Designing a minibinder against an SRPBCC family protein

The target is an SRPBCC family protein from Pseudomonadota, or possibly one domain of it.

Target sequence: MLDPIKKTIDVPCSAEDAFETFVNRVTHWWPRDKNSVSAMNGEVAKSVVIEPRLNGEVYEIGHDDTKHLWGSVTTYDPGKRLVLDWHIGLPADNASVVEVLFDQQSESTTTVTLIHSRWEVFGDKAADMRNGYNQGWVGVFEEAYRRACQA

Starting binder, 94 residues: MEVLKEKTITAKDYDFILSVEKEEDGERVPVIRFREKGSDEEYLELIIKPADRGFLSLNYLSDEEMKEFLDNREEHVRKNADHVVEKIRALNAQ

Predicted starting complex, target first:
Amino acid sequence: MLDPIKKTIDVPCSAEDAFETFVNRVTHWWPRDKNSVSAMNGEVAKSVVIEPRLNGEVYEIGHDDTKHLWGSVTTYDPGKRLVLDWHIGLPADNASVVEVLFDQQSESTTTVTLIHSRWEVFGDKAADMRNGYNQGWVGVFEEAYRRACQA
Amino acid sequence: MEVLKEKTITAKDYDFILSVEKEEDGERVPVIRFREKGSDEEYLELIIKPADRGFLSLNYLSDEEMKEFLDNREEHVRKNADHVVEKIRALNAQ
Repeated sequence: MLDPIKKTIDVPCSAEDAFETFVNRVTHWWPRDKNSVSAMNGEVAKSVVIEPRLNGEVYEIGHDDTKHLWGSVTTYDPGKRLVLDWHIGLPADNASVVEVLFDQQSESTTTVTLIHSRWEVFGDKAADMRNGYNQGWVGVFEEAYRRACQA
Repeated sequence: MEVLKEKTITAKDYDFILSVEKEEDGERVPVIRFREKGSDEEYLELIIKPADRGFLSLNYLSDEEMKEFLDNREEHVRKNADHVVEKIRALNAQ
């Protein structure tokens, strides 16, 4: 069983603002031209949505208004913890787990930790999928999301 | 590049070749080619290179999974044929 991916960053805002940016502003910071089902068709997704509630859907809207489901919200604890079932580009029964933790360090600084686990759903592809996501989260989480928190 | 799997379709006024191909570095990428329906001219092409491998990588697909990927690509192209052609023309005019 492969170890989770764990990525940790510090962002210059409160935990409430870091959570708000992650969830409600995702369409503005997610690389919609690169990390999307639309991108595999050479298109740019119009939007990305994380519905802000337990059992909310996570999805993109393609350039042609087609909805592509990425996952669902399995824990919704504003300002503290978000957990998603995650299956972008895959059937829902192949979901891995993405967990995001928000730990406020000061009035203006929060440590945000992304943990991606349950690699066993990919069977013999698990190591390859984990390696690819480990690279992918650098661009998406450590770079794009961090940048959005600095705006 | 090496063609690993391909599918030829006709949609609207165009002939398309949809493929999964392997680049020199071993990365698998989707490719869309088109020309005017019934033309004997060379195809124009779009090679799609996603930013990262882990979210939507093709590198580990079985033969059957590649077929399924191309079937889904066909649905996209049939729905968006003129849009896809316009984009490929614009990219090849640069």

The site on the target has three parts. In the middle, a loop and helix run from Asp33 to Glu43, with several binder side chains gathered around Met40. To one side is a hydrophobic patch that includes the target's Trp30, Trp86, Tyr133 and Trp137, with Lys125 nearby. To the other, the target's Glu43, His63, Asp64 and Thr66 form a polar, acidic surface facing the binder's helix.

All structures and binding effects here are computed, not measured. Each trial modifies the template, meaning the best design so far, which is initially the starting binder.

Trial 1. For the P50A, F55Y and F69L variant, the predicted strength of binding shrinks. The binder's Pro50 and Phe69 both rest against target Met40, and their smaller replacements lose that contact. Binder Tyr55 keeps target Tyr133 but trades the three tryptophans for Asn35 and Ile88. Thinner packing across two parts of the site is a plausible cause, though no single substitution can be blamed.

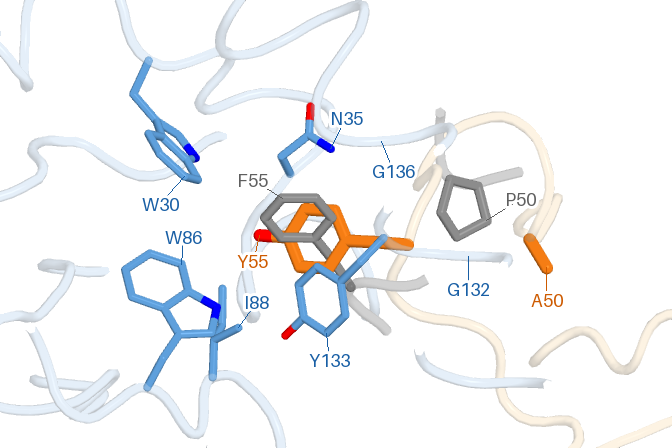
F55Y and P50A near target Trp30, Asn35, Trp86 and Tyr133, with old side chains in gray, new ones in orange and target residues in blue. Here and below, any dashes link polar atoms that lie close in one sampled model; the discussion ignores those that don't recur across predictions.

Trial 2. If the template is edited by L61N, it is expected to bind less strongly. Binder Leu61 only grazes target Lys125, and asparagine makes no lasting contact. Nearby, binder Tyr60 loses its backbone hydrogen bond to that lysine, while binder Pro30 and Leu58 come away from target Met40. The leucine may help hold its loop in shape, which a small polar residue would do less well.

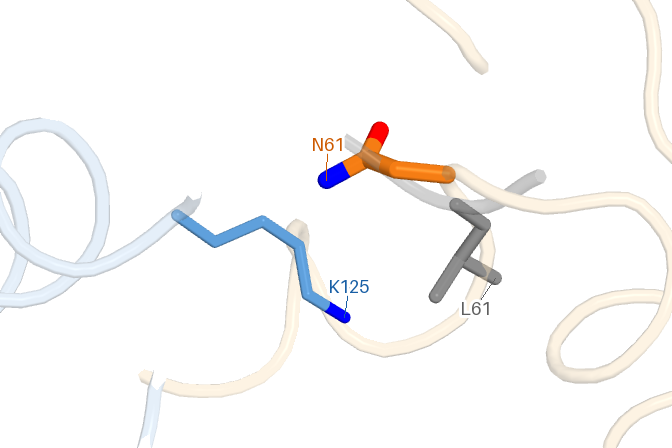
L61N beside target Lys125.

Trial 3. Computed affinity following A51F, F55Y and R73Y turns out lower. In the binder's loop, Ala51 sits against target Lys34, whereas the larger Phe51 only brushes it and Asn35. Binder Tyr55 again leaves the target's tryptophans, perhaps because its hydroxyl is hard to fit among them. On the binder's helix, Tyr73 leans on target Asn41 without arginine's hydrogen bonds. Their separate effects are unresolved.

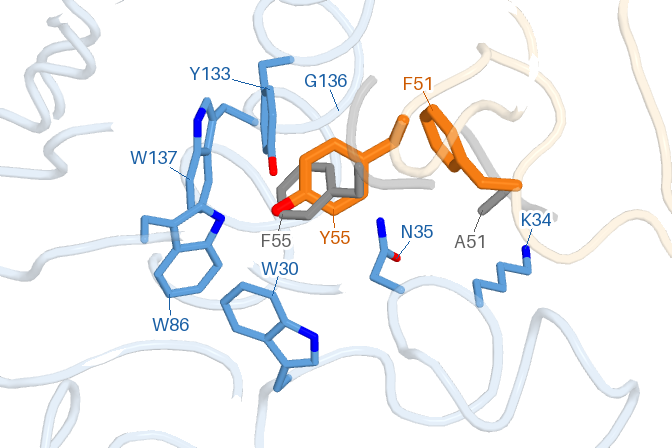
F55Y and A51F with target Trp30, Lys34, Asn35, Trp86 and Tyr133.

Trial 4. With L56Y, N80E and V84N introduced, modelled affinity falls. Binder Tyr56 keeps leucine's contacts with target Met40 and Ile88 but loses Ser36 and Val37. Binder Asn80 hydrogen bonds to target His63 and Asp64. Glutamate retains only the first bond and puts a negative charge near target Glu43 and Asp64, so repulsion probably contributes. Binder position 84 has no stable contact either way.

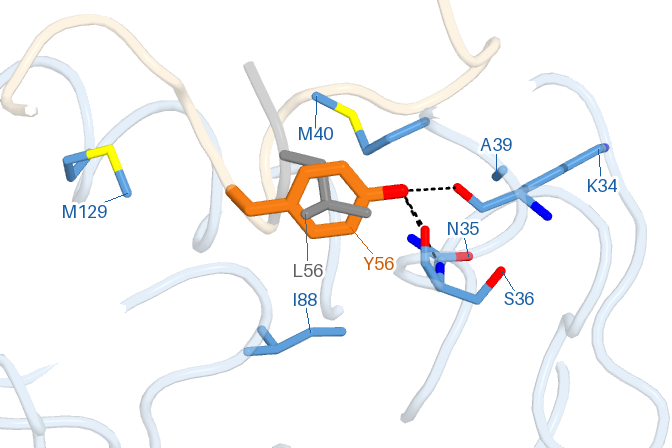
L56Y among target Asn35, Ser36, Met40 and Ile88.

Trial 5. For the I48H, F55W and Y60H variant, predicted binding weakens. On a binder strand, His48 gains a hydrogen bond to the backbone of target Ala39 but gives up isoleucine's packing against Met40 and Asn41. Binder Trp55 stays in the hydrophobic patch while losing target Gly136, Trp137 and Val140. Binder His60 keeps target Lys125 and exchanges Asp128 for Met129. The new contacts apparently fail to repay the lost ones.

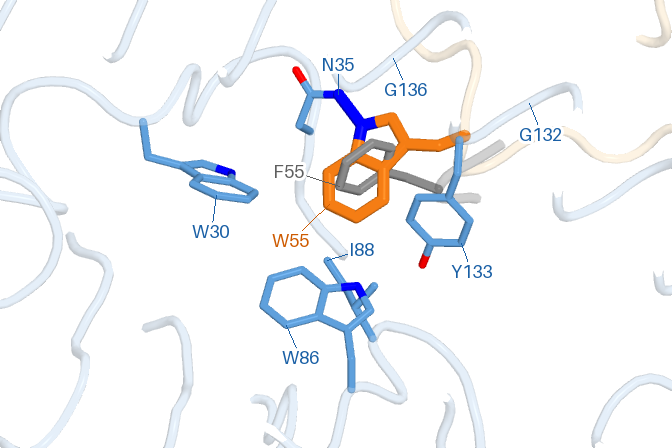
F55W with target Trp30, Trp86, Ile88 and Tyr133.

Trial 6. If the template takes F55V, E65K and H83N, it is predicted to bind far less strongly. The variant cannot be placed reliably on the target, so only the old contacts offer clues. E65K turns a salt-bridge partner of target Lys125 into a like charge. H83N replaces a ring that hydrogen bonds to target Glu43 and lies against His63, and F55V shrinks the side chain in the hydrophobic patch. Which matters most is uncertain.

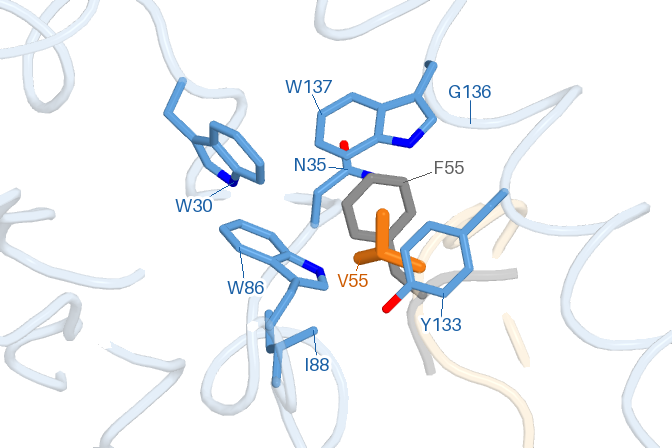
F55V with target Trp30, Trp86, Tyr133 and Trp137.

Trial 7. Predicted affinity following L56I turns out about unchanged. In the binder's loop, isoleucine keeps leucine's contacts with target Val37, Met40 and Ile88, dropping only Ser36. A similarly sized aliphatic side chain seems to serve equally well. The substitution is not kept, and the starting binder remains the template.

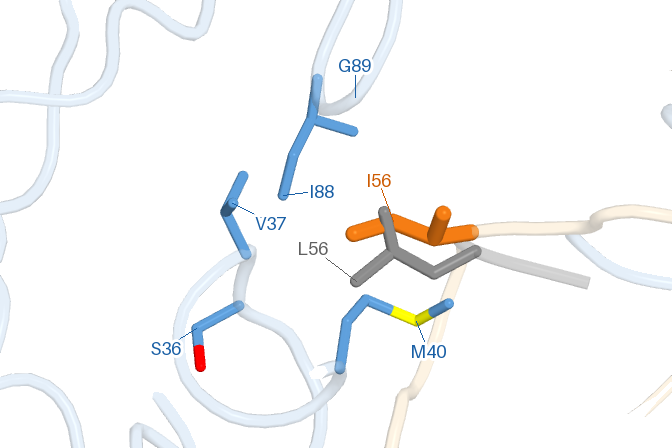
L56I among target Ser36, Val37, Met40 and Ile88.

Trial 8. With A51D, D52G and H83Y introduced, computed affinity falls sharply. No dependable bound arrangement emerges. In the template, binder Ala51 touches target Lys34, and binder Asp52 hydrogen bonds to target Asn35. Glycine removes that side chain and may loosen the loop, while tyrosine may be too large for the place binder His83 occupies beside target Glu43 and His63.

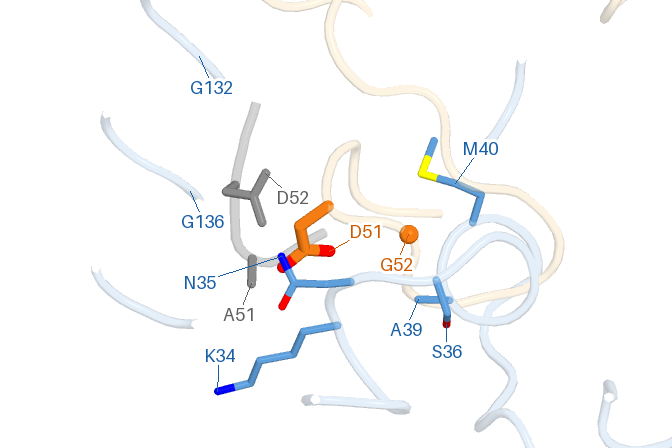
D52G and A51D laid onto the template's pose, near target Lys34, Asn35 and Gly136.

Trial 9. For the R73M variant, the predicted strength of binding grows greatly. On the binder's helix, Arg73 hydrogen bonds to target Asn41 and the backbone of Met40, yet methionine only skims those residues. The contacts do not explain the gain. One possibility is that confining a charged arginine and stripping away its water costs more than its bonds return. This variant becomes the template.

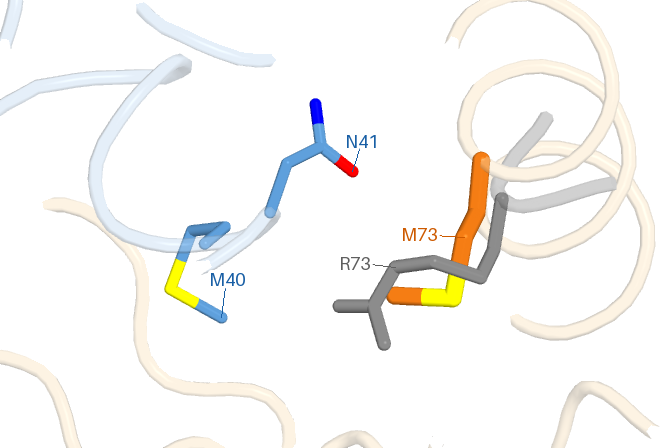
R73M beside target Met40 and Asn41.

Trial 10. If this new template is edited by P30F, K79H and N80V, it is expected to bind much less strongly. Its position on the target becomes uncertain. Beforehand, binder Lys79 and Asn80 together hydrogen bond to target His63, Asp64 and Thr66. Histidine is shorter than lysine and mostly neutral, and valine's side chain cannot hydrogen bond, so that network probably suffers. Replacing binder Pro30 with phenylalanine could also crowd target Met40.

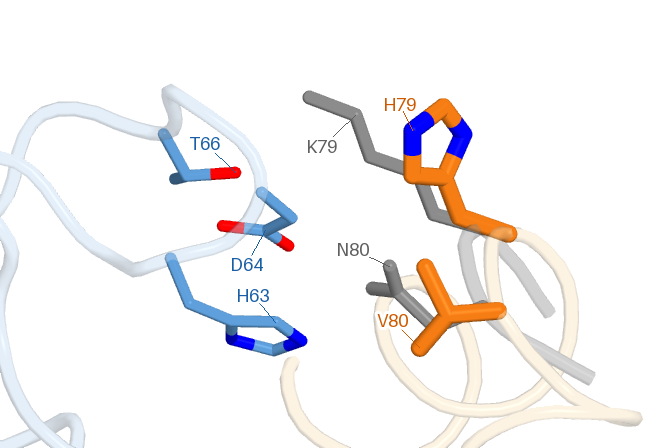
N80V and K79H with target His63, Asp64 and Thr66.

Trial 11. Modelled affinity following F55G turns out essentially unchanged. Binder Phe55 touches much of the hydrophobic patch, including target Trp30, Trp86 and Trp137, whereas glycine makes just a backbone hydrogen bond to target Tyr133. The ring seems to add little net benefit despite its extensive packing. Earlier losses involving position 55 may therefore reflect the accompanying substitutions or an awkward fit of the replacements. The template keeps Phe55.

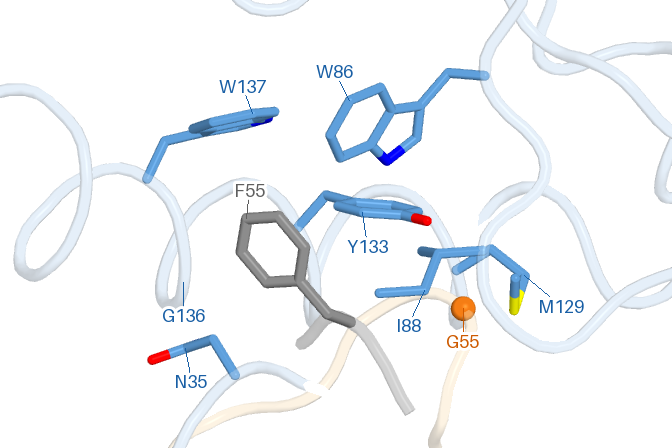
F55G with target Trp86, Ile88, Tyr133 and Trp137.

Trial 12. With H83D introduced, predicted affinity drops steeply. Binder His83 hydrogen bonds to target Glu43 and nestles against both it and His63, while aspartate holds no contact. A short, negative side chain is probably a poor partner for this acidic surface. This single substitution also makes position 83 a suspect in trials 6 and 8.

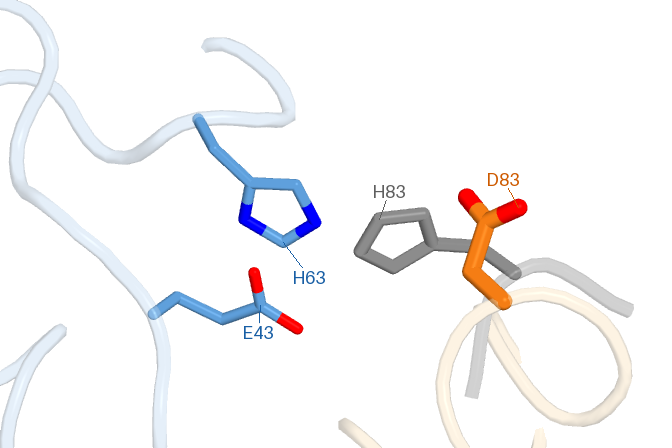
H83D beside target Glu43 and His63.

Trial 13. For the T8K, P50N and E75K variant, the computed strength of binding grows. Binder Asn50 exchanges proline's contact with target Met40 for hydrogen bonds to the backbone of Asp33 and Ala39. Binder Ala51 shifts from target Lys34 to Ala39 and Met40, and binder Asp52 gains a backbone-to-backbone bond with target Lys34. Better loop anchoring is a reasonable explanation, but the two new lysines, though lacking stable contacts, could help through overall charge. All three substitutions join R73M in the template.

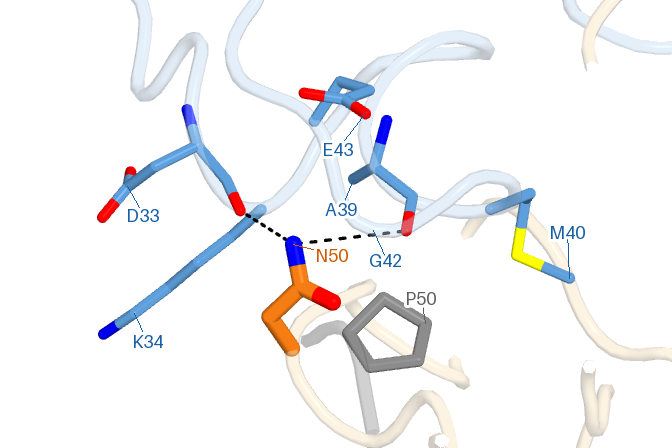
P50N with target Asp33, Lys34, Ala39 and Met40.

Trial 14. If the template takes I48P, Y60F and K79D, it is predicted to bind far less strongly. Binder Asp79 loses lysine's hydrogen bonds to target Thr66 and the Asp64 backbone, and its charge may be repelled there. Binder Pro48 loses target Asn41 and could distort its own strand. Binder Phe60 still lies against target Lys125 and Asp128 but lacks the backbone hydrogen bond. Any of these could contribute.

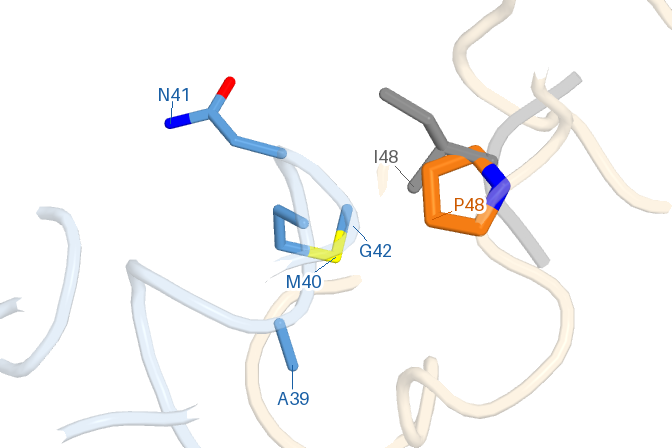
I48P with target Ala39, Met40, Asn41 and Gly42.

Trial 15. Predicted affinity following K87P turns out lower. Binder Lys87 forms a salt bridge with target Glu43 and a hydrogen bond to the Gly42 backbone. Proline provides neither and, lacking a backbone NH, may also disturb the binder's helix. The template keeps its lysine.

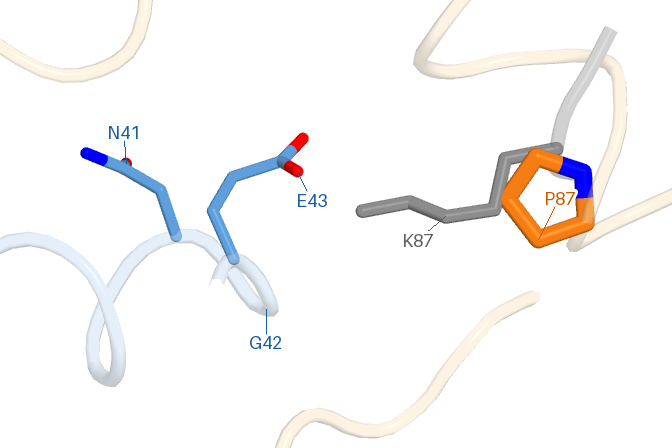
K87P near target Asn41, Gly42 and Glu43.

The best design overall comes from trial 13 and carries T8K, P50N, R73M and E75K. It is predicted to bind far better than the starting binder, with a confidently modelled interface.

Final sequence: MEVLKEKKITAKDYDFILSVEKEEDGERVPVIRFREKGSDEEYLELIIKNADRGFLSLNYLSDEEMKEFLDNMEKHVRKNADHVVEKIRALNAQ

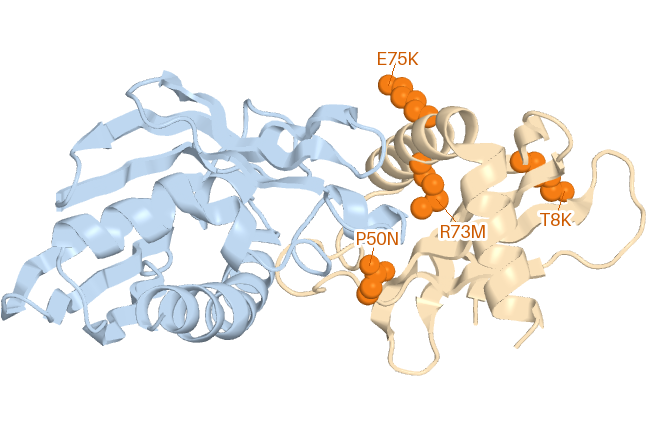
The final complex, with the target in pale blue, the binder in pale orange and side chains that differ from the start as orange spheres.

Along the target's acidic surface, the predictions favor hydrogen-bonding and positively charged side chains: the binder's Lys79, Asn80, His83 and Lys87. Single substitutions support the last two, while the evidence for the first two comes from combinations. Every variant placing an acidic residue at binder position 79, 80 or 83 fares worse, as does proline at 87.

Around target Met40, the favored design keeps hydrophobic binder residues at Ile48, Leu56, Leu58 and Phe69, with isoleucine tolerated at 56. Methionine is strongly preferred to arginine at binder position 73, and leucine to asparagine at 61. Binder Asn50 and Asp52 hydrogen bond to the target's backbone nearby, though neither is tested alone. The same caution applies to binder Tyr60 and Glu65, which hold target Lys125.

The hydrophobic patch appears to ask for less. Glycine does about as well as phenylalanine at binder position 55, and no variant with a larger ring there improves. The predictions thus favor preserving the polar helix face and the packing around target Met40, and keeping negative charge away from target Glu43 and Asp64.